# Reading the interface of a minibinder against a crossover junction endodeoxyribonuclease

The target is a crossover junction endodeoxyribonuclease, or possibly one domain of it. Its binding site combines a largely nonpolar helical face, a strand and neighbouring loops. All structures and outcomes here are computed predictions that no measurement has verified.

Target sequence: MKRTLCFSGLPWPGVQLSQNGRSHWAKKAALTKNARKAAAYLCRSALDGPLPVLKAGTKLNVRLIVLPPDNRRRDESNMIERCKAYYDGIADALELDDCLFHHREQIWLEPKKPGNICIEIDWEEEE

Starting binder, 81 residues: MKKYLFWNYDVKIFDTYEELVEYAIENMKIDDPEEKKKFKELMKKAEKAIESGEIFSNGKVKGAPVMLTDEKTAYVFLIEE

Computed backbone of the complex, before any changes:
């Protein structure tokens, strides 16, 4: 049985990186922790039904749908990295190891400020 | 039961939207009276949007962005039990 989960409205992943100083790493760590916790909370709240039980030998399919805030050129692999806190939060909420994630081809939409991220998830449920 | 989630760099959950608005003004350091008035108008629009689910809707989770400036942007969510 195929199950799906889609949630949108995730904030555009901001770059709050300082290239200098340890105090900036502490701020980045706090931002990452907050984003992970928020994504987990939203994912669990959006989940309809029980926690996933994947069919043996299968993975959780994950698709990133990107609504960028502007026309700046951006790399797809960089976007997955920028969304890592979101993926970690999803893994927390679904009680799955992120090694079970299979990232599908991204969808990039027309720019609209302030931007947002939608994540579509589907899997085969153990019957 | 309704919960309201505020998200910019900080994340916090409130029982009422009014508490969320007061927190956002302080957290985003919206001190200028004209900016504050504009922000409150944006937040009223966002409240209506998350009650209807017209912008972001994921079943029991409905959200909207609030953008006063590029640097003063947040996302608000309504979570229904």
């Amino acid at each position: 049985m195929k199950r799906t989960l889609c949630f949108s409205g995730l904030p555009w992943p901001g770059v709050q990186l300082s290239q200098n100083g340890r105090s900036h790493w502490a701020k980045k760590a706090a931002l990452t922790k907050n984003a992970r916790k928020a994504a987990a909370y939203l994912c669990r709240s959006a989940l309809d039904g029980p926690l996933p039980v994947l069919k043996a030998g299968t993975k959780l399919n994950v698709r990133l749908i990107v609504l960028p805030p502007d026309n700046r050129r951006r790399d797809e692999s960089n976007m997955i990295e920028r969304c890592k806190a979101y993926y970690d939060g999803i893994a927390d909420a679904l009680e799955l190891d992120d090694c079970l994630f299979h990232h599908r081809e991204q969808i990039w939409l027309e720019p609209k400020k302030p931007g947002n991220i939608c994540i579509e998830i589907d899997w085969e449920e153990e019957e | 039961m309704k919960k309201y989630l505020f998200w910019n760099y900080d994340v916090k959950i409130f029982d009422t939207y009014e508490e969320l608005v007061e927190y956002a003004i302080e957290n985003m350091k919206i001190d200028d009276p004209e900016e504050k008035k504009k922000f409150k108008e944006l937040m009223k629009k966002a409240e209506k949007a998350i009650e209807s689910g017209e912008i972001f809707s994921n079943g029991k989770v409905k959200g909207a962005p609030v953008m006063l400036t590029d640097e003063k942007t947040a996302y608000v969510f309504l979570i229904e039990e």

Each mutant is compared with the parent sequence, meaning the best design so far.

## 1. V61I

Q: Does the V61I mutant lose affinity for the target?

A: Yes, a loss is predicted. In the binder's third strand, V61 rests against target helix residues S45 and A46. Isoleucine keeps both and also reaches target L42, so the contacts alone do not explain the loss. The extra bulk may fit poorly.

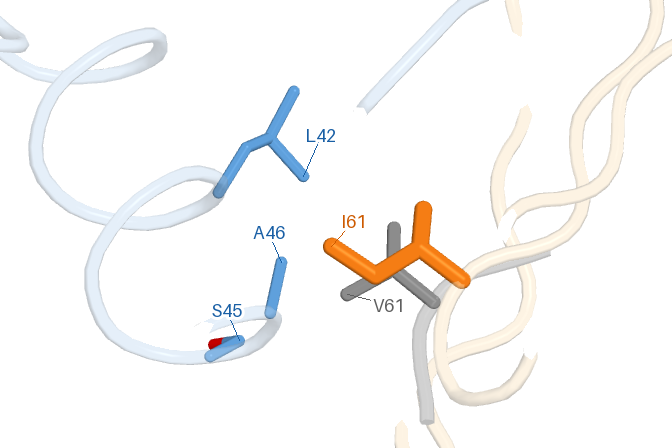
V61I, with the old side chain gray, the new one orange, and target L42, S45 and A46 blue. The close-ups each come from a single predicted structure, whose polar contacts are dashed; the text follows the consensus of the predictions, so the two can differ.

## 2. W7L and N58L

Q: Is it worth making W7L and N58L in the binder?

A: Probably not; binding is predicted to fall sharply. W7, in the first strand, nestles among target L10, P11, A35, A38, L42 and Y86. The smaller leucine reaches only P11, N34 and A38. In a binder loop, N58L keeps target C6 but loses F7. A new salt bridge from binder K60 to target D48 apparently cannot compensate.

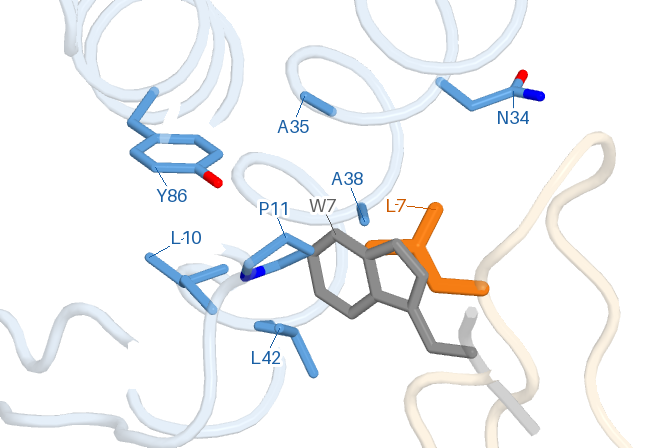
W7L with target L10, P11, N34, A35, A38, L42 and Y86.

## 3. P65N and F77L

Q: Does the mutant with P65N and F77L gain or lose affinity relative to the parent sequence?

A: It loses much of its predicted affinity. In the parent, third-strand P65 lies against target P114, while fourth-strand F77 covers target G9 and L42. The mutant cannot be placed reliably on the target, so its contacts are unknown, and neither change can be blamed alone.

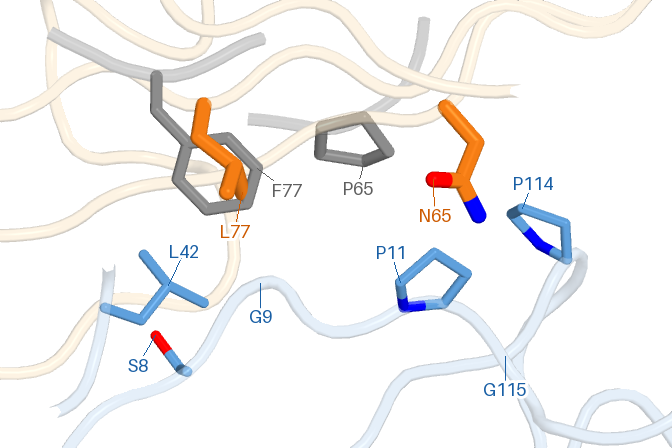
F77L and P65N near target G9, L42 and P114.

## 4. W7L and N58I

Q: Do W7L and N58I together improve binding?

A: No, a large regression is predicted. The changes remove the ring seated between target P11 and the helical face, along with the loop amide beside target C6 and F7. No dependable bound arrangement emerges to show what the replacements touch.

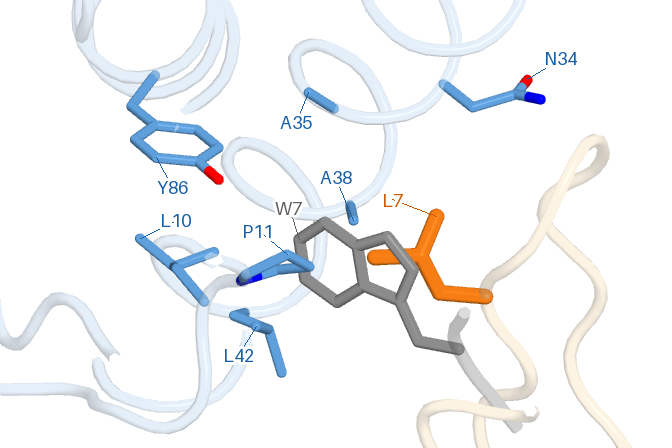
W7L near target P11, A35, A38, L42 and Y86.

## 5. N58L and D70S

Q: True or false: N58L with D70S changes binding very little.

A: False; predicted binding deteriorates severely. Both binder positions lie in loops, where N58 touches target C6 and F7 and D70 forms a salt bridge with target K113. Leucine is nonpolar and serine has no charge to offer the lysine, but the modelled complex is too uncertain to show which matters.

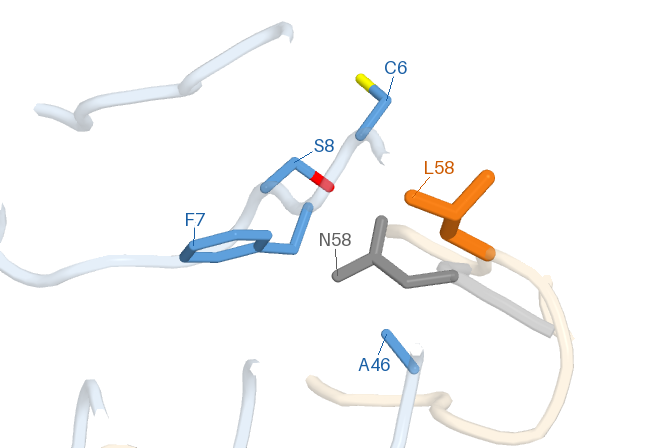
N58L beside target C6, F7, S8 and A46.

## 6. I13K and V61F

Q: Does the mutant with I13K and V61F lose affinity?

A: Yes, it is expected to. Lysine at second-strand position 13 still lies against target Y41 and adds a hydrogen bond to it. F61 leaves target S45 and A46 for F7 and S8, making a backbone hydrogen bond to S8. Among other shifts, binder W7 loses target L10 and binder Y75 loses target P114. As with V61I, added bulk may be unhelpful, though I13K could contribute.

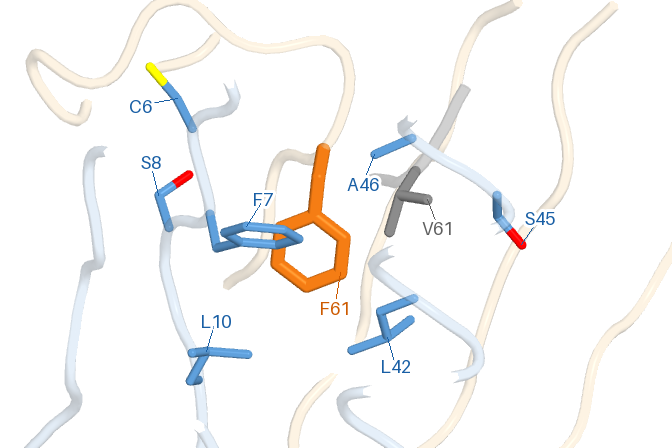
V61F with target F7, S8, S45 and A46.

## 7. W7L

Q: Is W7L worth making on its own?

A: Probably not; a steep fall in binding is predicted. Tryptophan spans target loop residues L10 and P11 and helix residues A35, A38, L42 and Y86. With leucine, the binder finds no trustworthy placement. This change is harmful by itself, probably because a short, branched side chain cannot fill the space of a broad, flat ring.

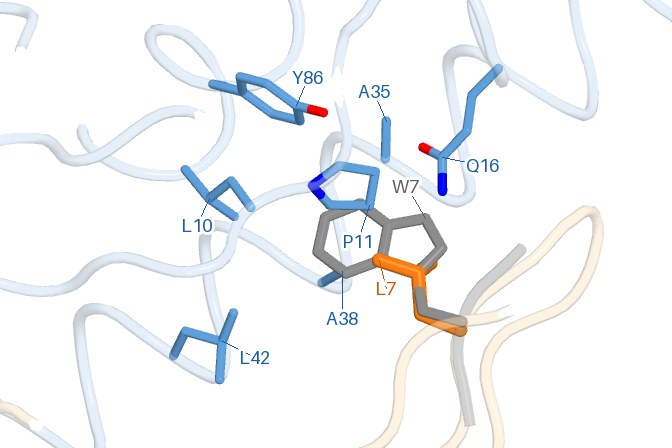
W7L among target L10, P11, A35, A38, L42 and Y86.

## 8. Y9Q and D70Q

Q: Do Y9Q and D70Q together raise or lower affinity?

A: Neither; predicted affinity is roughly conserved, and the parent sequence stays. At binder loop position 9, glutamine loses target Q16 but keeps L31 and the backbone hydrogen bond to N34, which needs no aromatic ring. Q70 only grazes target K113 and P114, so the salt bridge appears dispensable in this pairing.

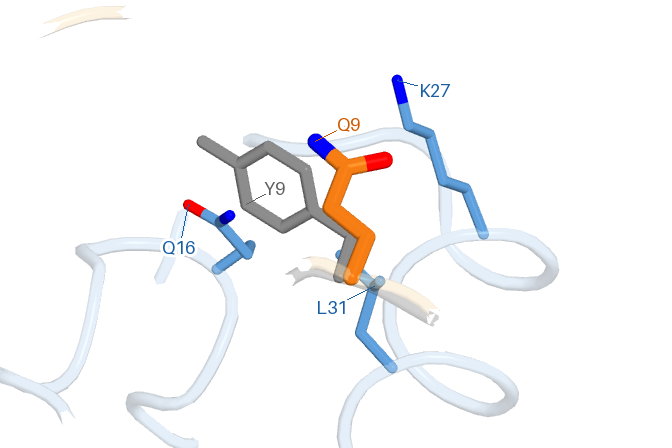
Y9Q with target Q16, K27 and L31.

## 9. F56P

Q: Does F56P represent an improvement in binding?

A: Yes, an improvement is predicted, and F56P joins the parent sequence. Loop residue F56 lies against target S8, G9 and N116, whereas proline just brushes S8. Elsewhere, binder N8 gains a backbone hydrogen bond to target Q16, and binder Y9 hydrogen-bonds to target N20 and reaches K27. Some packing is lost, including binder W7 against target L10. A smaller, stiffer residue may let the binder settle more favorably.

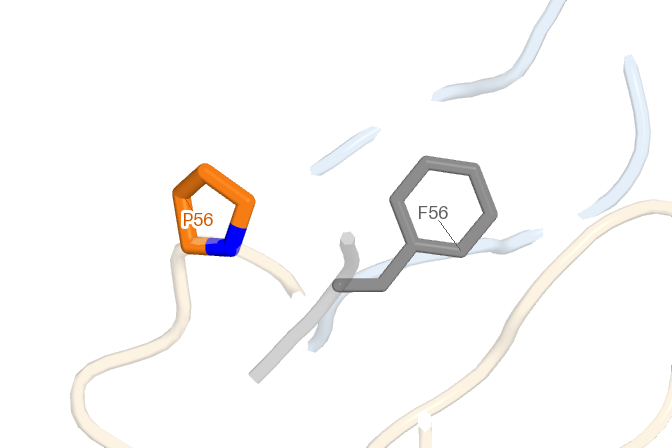
F56P, with the old binder laid onto the new pose and no target residue close enough to draw.

## 10. Y9M and Y75A

Q: True or false: Y9M with Y75A has little effect on binding.

A: False; modelled binding deteriorates greatly. M9 keeps target L31 and the backbone bond to N34 but loses Q16, N20 and K27. In the fourth strand, Y75 touches target L10 and P11 and hydrogen-bonds to the backbone of target W12 and G115; alanine retains only P11. Neither replacement has a hydroxyl, and either could contribute to the loss.

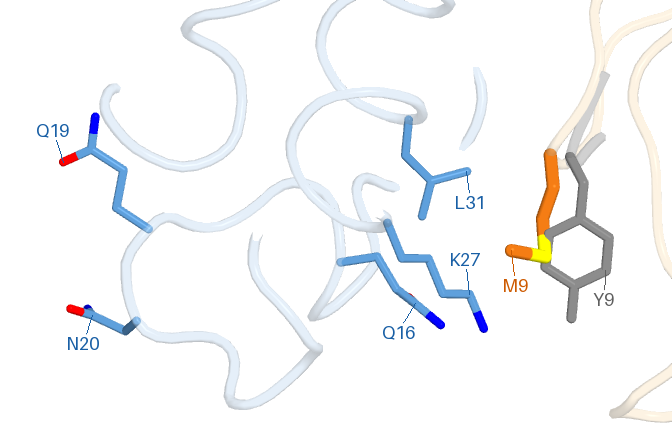
Y9M with target Q16, Q19, N20, K27 and L31.

## 11. Y75D

Q: Does the Y75D mutant lose affinity?

A: Yes, the predicted loss is large. Aspartate still touches target P11 and makes a hydrogen bond to N116, but gives up L10 and the bonds to the W12 and G115 backbone. This spot probably suits tyrosine because its ring covers nonpolar surface while holding a hydroxyl out to the target's loops. Aspartate and alanine do neither as well.

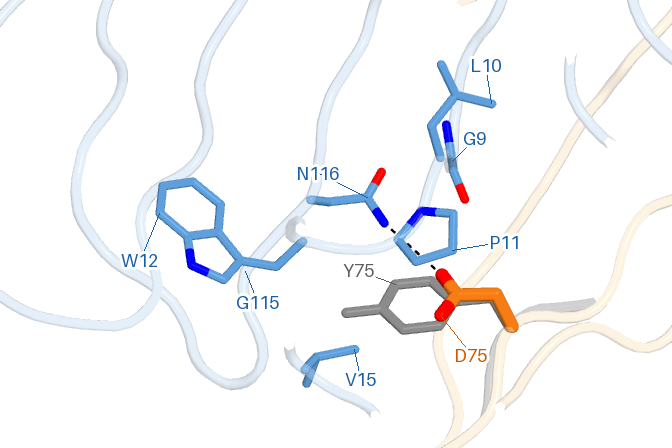
Y75D near target L10, P11, W12, G115 and N116.

## 12. F77I and E81D

Q: Are F77I and E81D worth making together?

A: Probably, yes. A gain in binding is predicted, and both enter the parent sequence. I77 keeps target L42 but releases G9 and L10. At the binder's C-terminus, the shorter D81 loses the hydrogen bond to target Y41. These losses do not explain the gain, and neither change can be credited separately.

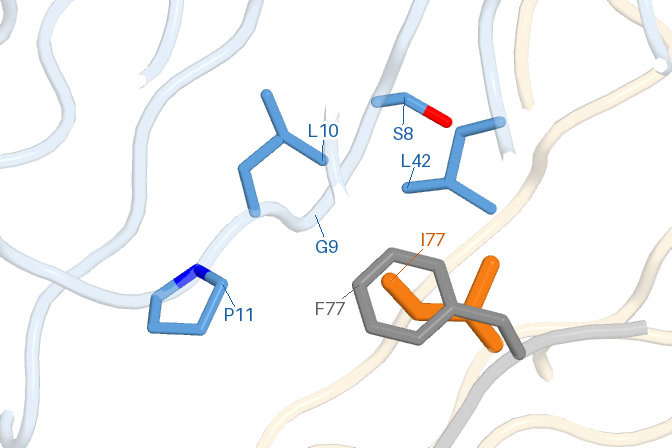
F77I with target S8, G9, L10, P11 and L42.

## 13. D10N

Q: Does the D10N mutant gain or lose affinity?

A: Neither; computed affinity is about the same, so the change is not kept. D10, in the second strand, only skims target N34, and asparagine makes no lasting contact. The charge seems to matter little at this edge of the interface.

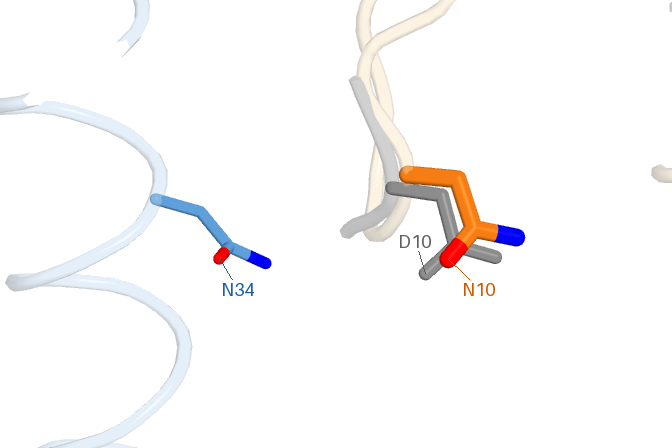
D10N beside target N34.

## 14. W7L

Q: Does W7L improve binding when the parent sequence carries F56P, F77I and E81D?

A: No, a large regression is again predicted. Leucine holds target P11 and A38 but loses A35 and Y86. The binder shifts, losing the backbone hydrogen bonds from its N8 to target Q16 and from its V61 to target S8, while picking up other contacts. Tryptophan may therefore help position the whole binder.

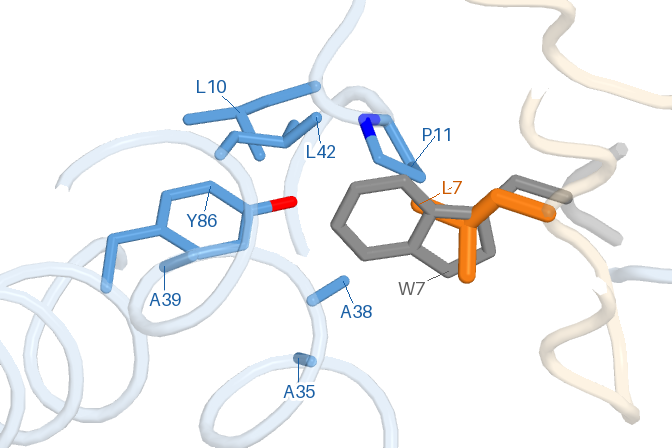
W7L with target P11, A35, A38, A39 and Y86.

## 15. N8P and L42A

Q: True or false: the binder changes N8P and L42A hardly alter binding.

A: False; binding is expected to deteriorate sharply. Loop residue N8 makes a backbone hydrogen bond to target Q16, whereas proline only grazes target L31 and N34. The binder's own L42, in its second helix, has no steady target contact, and neither does alanine. Proline, which is rigid and lacks a backbone NH, may disrupt the loop, but L42A could also weaken the fold.

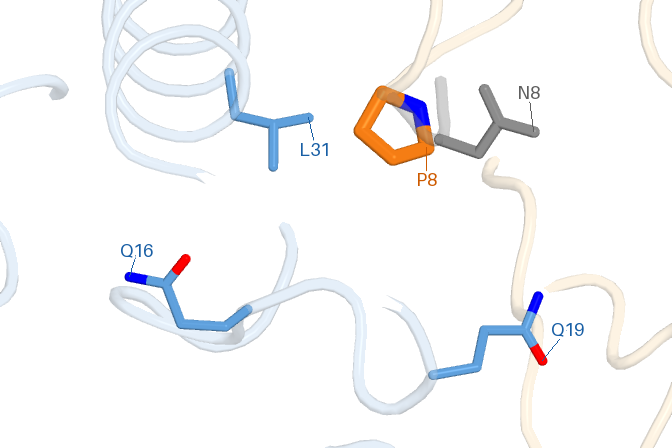
N8P with target Q16, Q19 and L31.

## 16. W7Q

Q: Does the W7Q mutant lose affinity?

A: Yes, a major loss is predicted. Glutamine maintains none of tryptophan's contacts with target P11, A35, A38 and Y86. Binder Y9 leaves target N20 for P11 and the backbone of W12 and G14, and binder N8 loses its bond to target Q16. Since polar glutamine and nonpolar leucine both fare badly, ring size and shape probably matter.

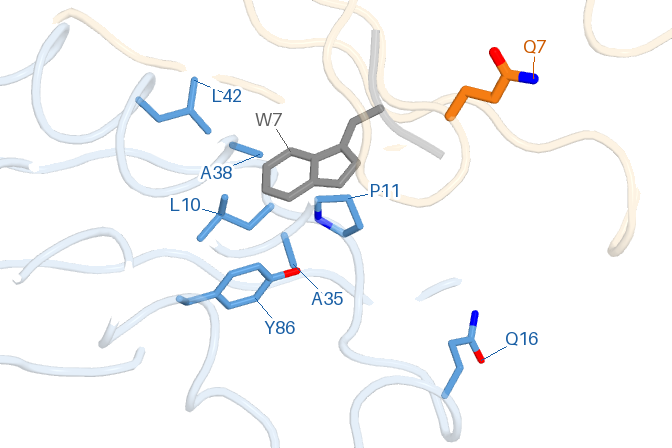
W7Q near target P11, Q16, A35, A38 and Y86.

## 17. P65K

Q: Is P65K worth making?

A: Probably not; binding is predicted to drop steeply. Binder P65 sits against target P114, and the mutant has no reliable bound position from which to read new contacts. Lysine may be too long and flexible, or be repelled by target K113. A preference for compact proline would also fit P65N, although that change comes paired with F77L.

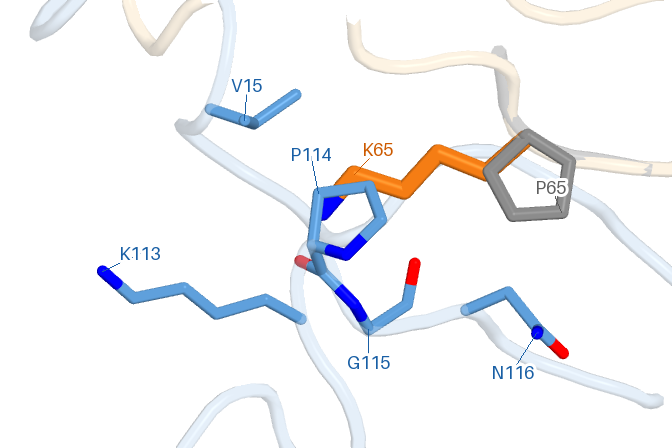
P65K laid onto the earlier design's pose, with target V15, K113, P114, G115 and N116.

## The resulting design

The best design is mutant 12, which carries F56P, F77I and E81D. It is predicted to bind far better than the start, and its interface is modelled with confidence.

Final sequence: MKKYLFWNYDVKIFDTYEELVEYAIENMKIDDPEEKKKFKELMKKAEKAIESGEIPSNGKVKGAPVMLTDEKTAYVILIED

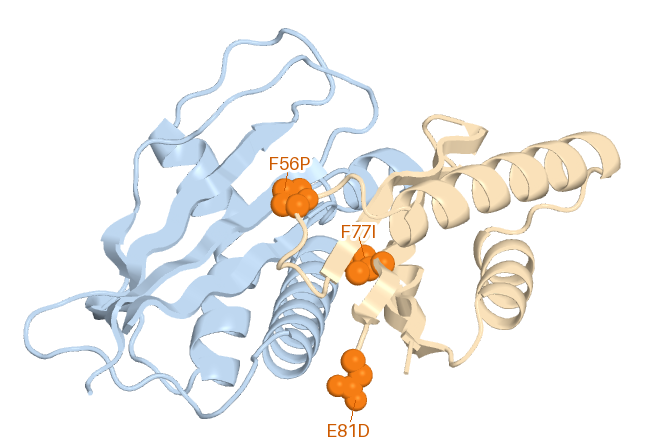
The final complex, with the target pale blue, the binder pale orange, and the side chains changed by F56P, F77I and E81D as orange spheres.

## What this target wants from a binder

The predictions favor two aromatic anchors on the binder. W7 fills the space among target P11, A35, A38 and Y86. Y75 covers target L10 and P11 while hydrogen-bonding to the backbone of W12 and G115.

Around these, the favored design lays nonpolar L5, V11, I13, I77 and I79 across the target helix bearing A38, Y41 and L42. Binder V61 and G63 pair backbone to backbone with target S8, and valine fares better at 61 than the larger residues tried. Binder P65 and M67 cover the target loop around P114, while binder N8 and Y9 make backbone hydrogen bonds to target Q16 and N34.

The predictions also favor proline over phenylalanine at binder position 56, and I77 together with D81, so a side chain that touches more is not always better. They tolerate D10N and, in the starting design, Y9Q with D70Q. They argue against smaller side chains at 7 or 75, lysine at 65, and the combinations N58L with D70S and N8P with L42A.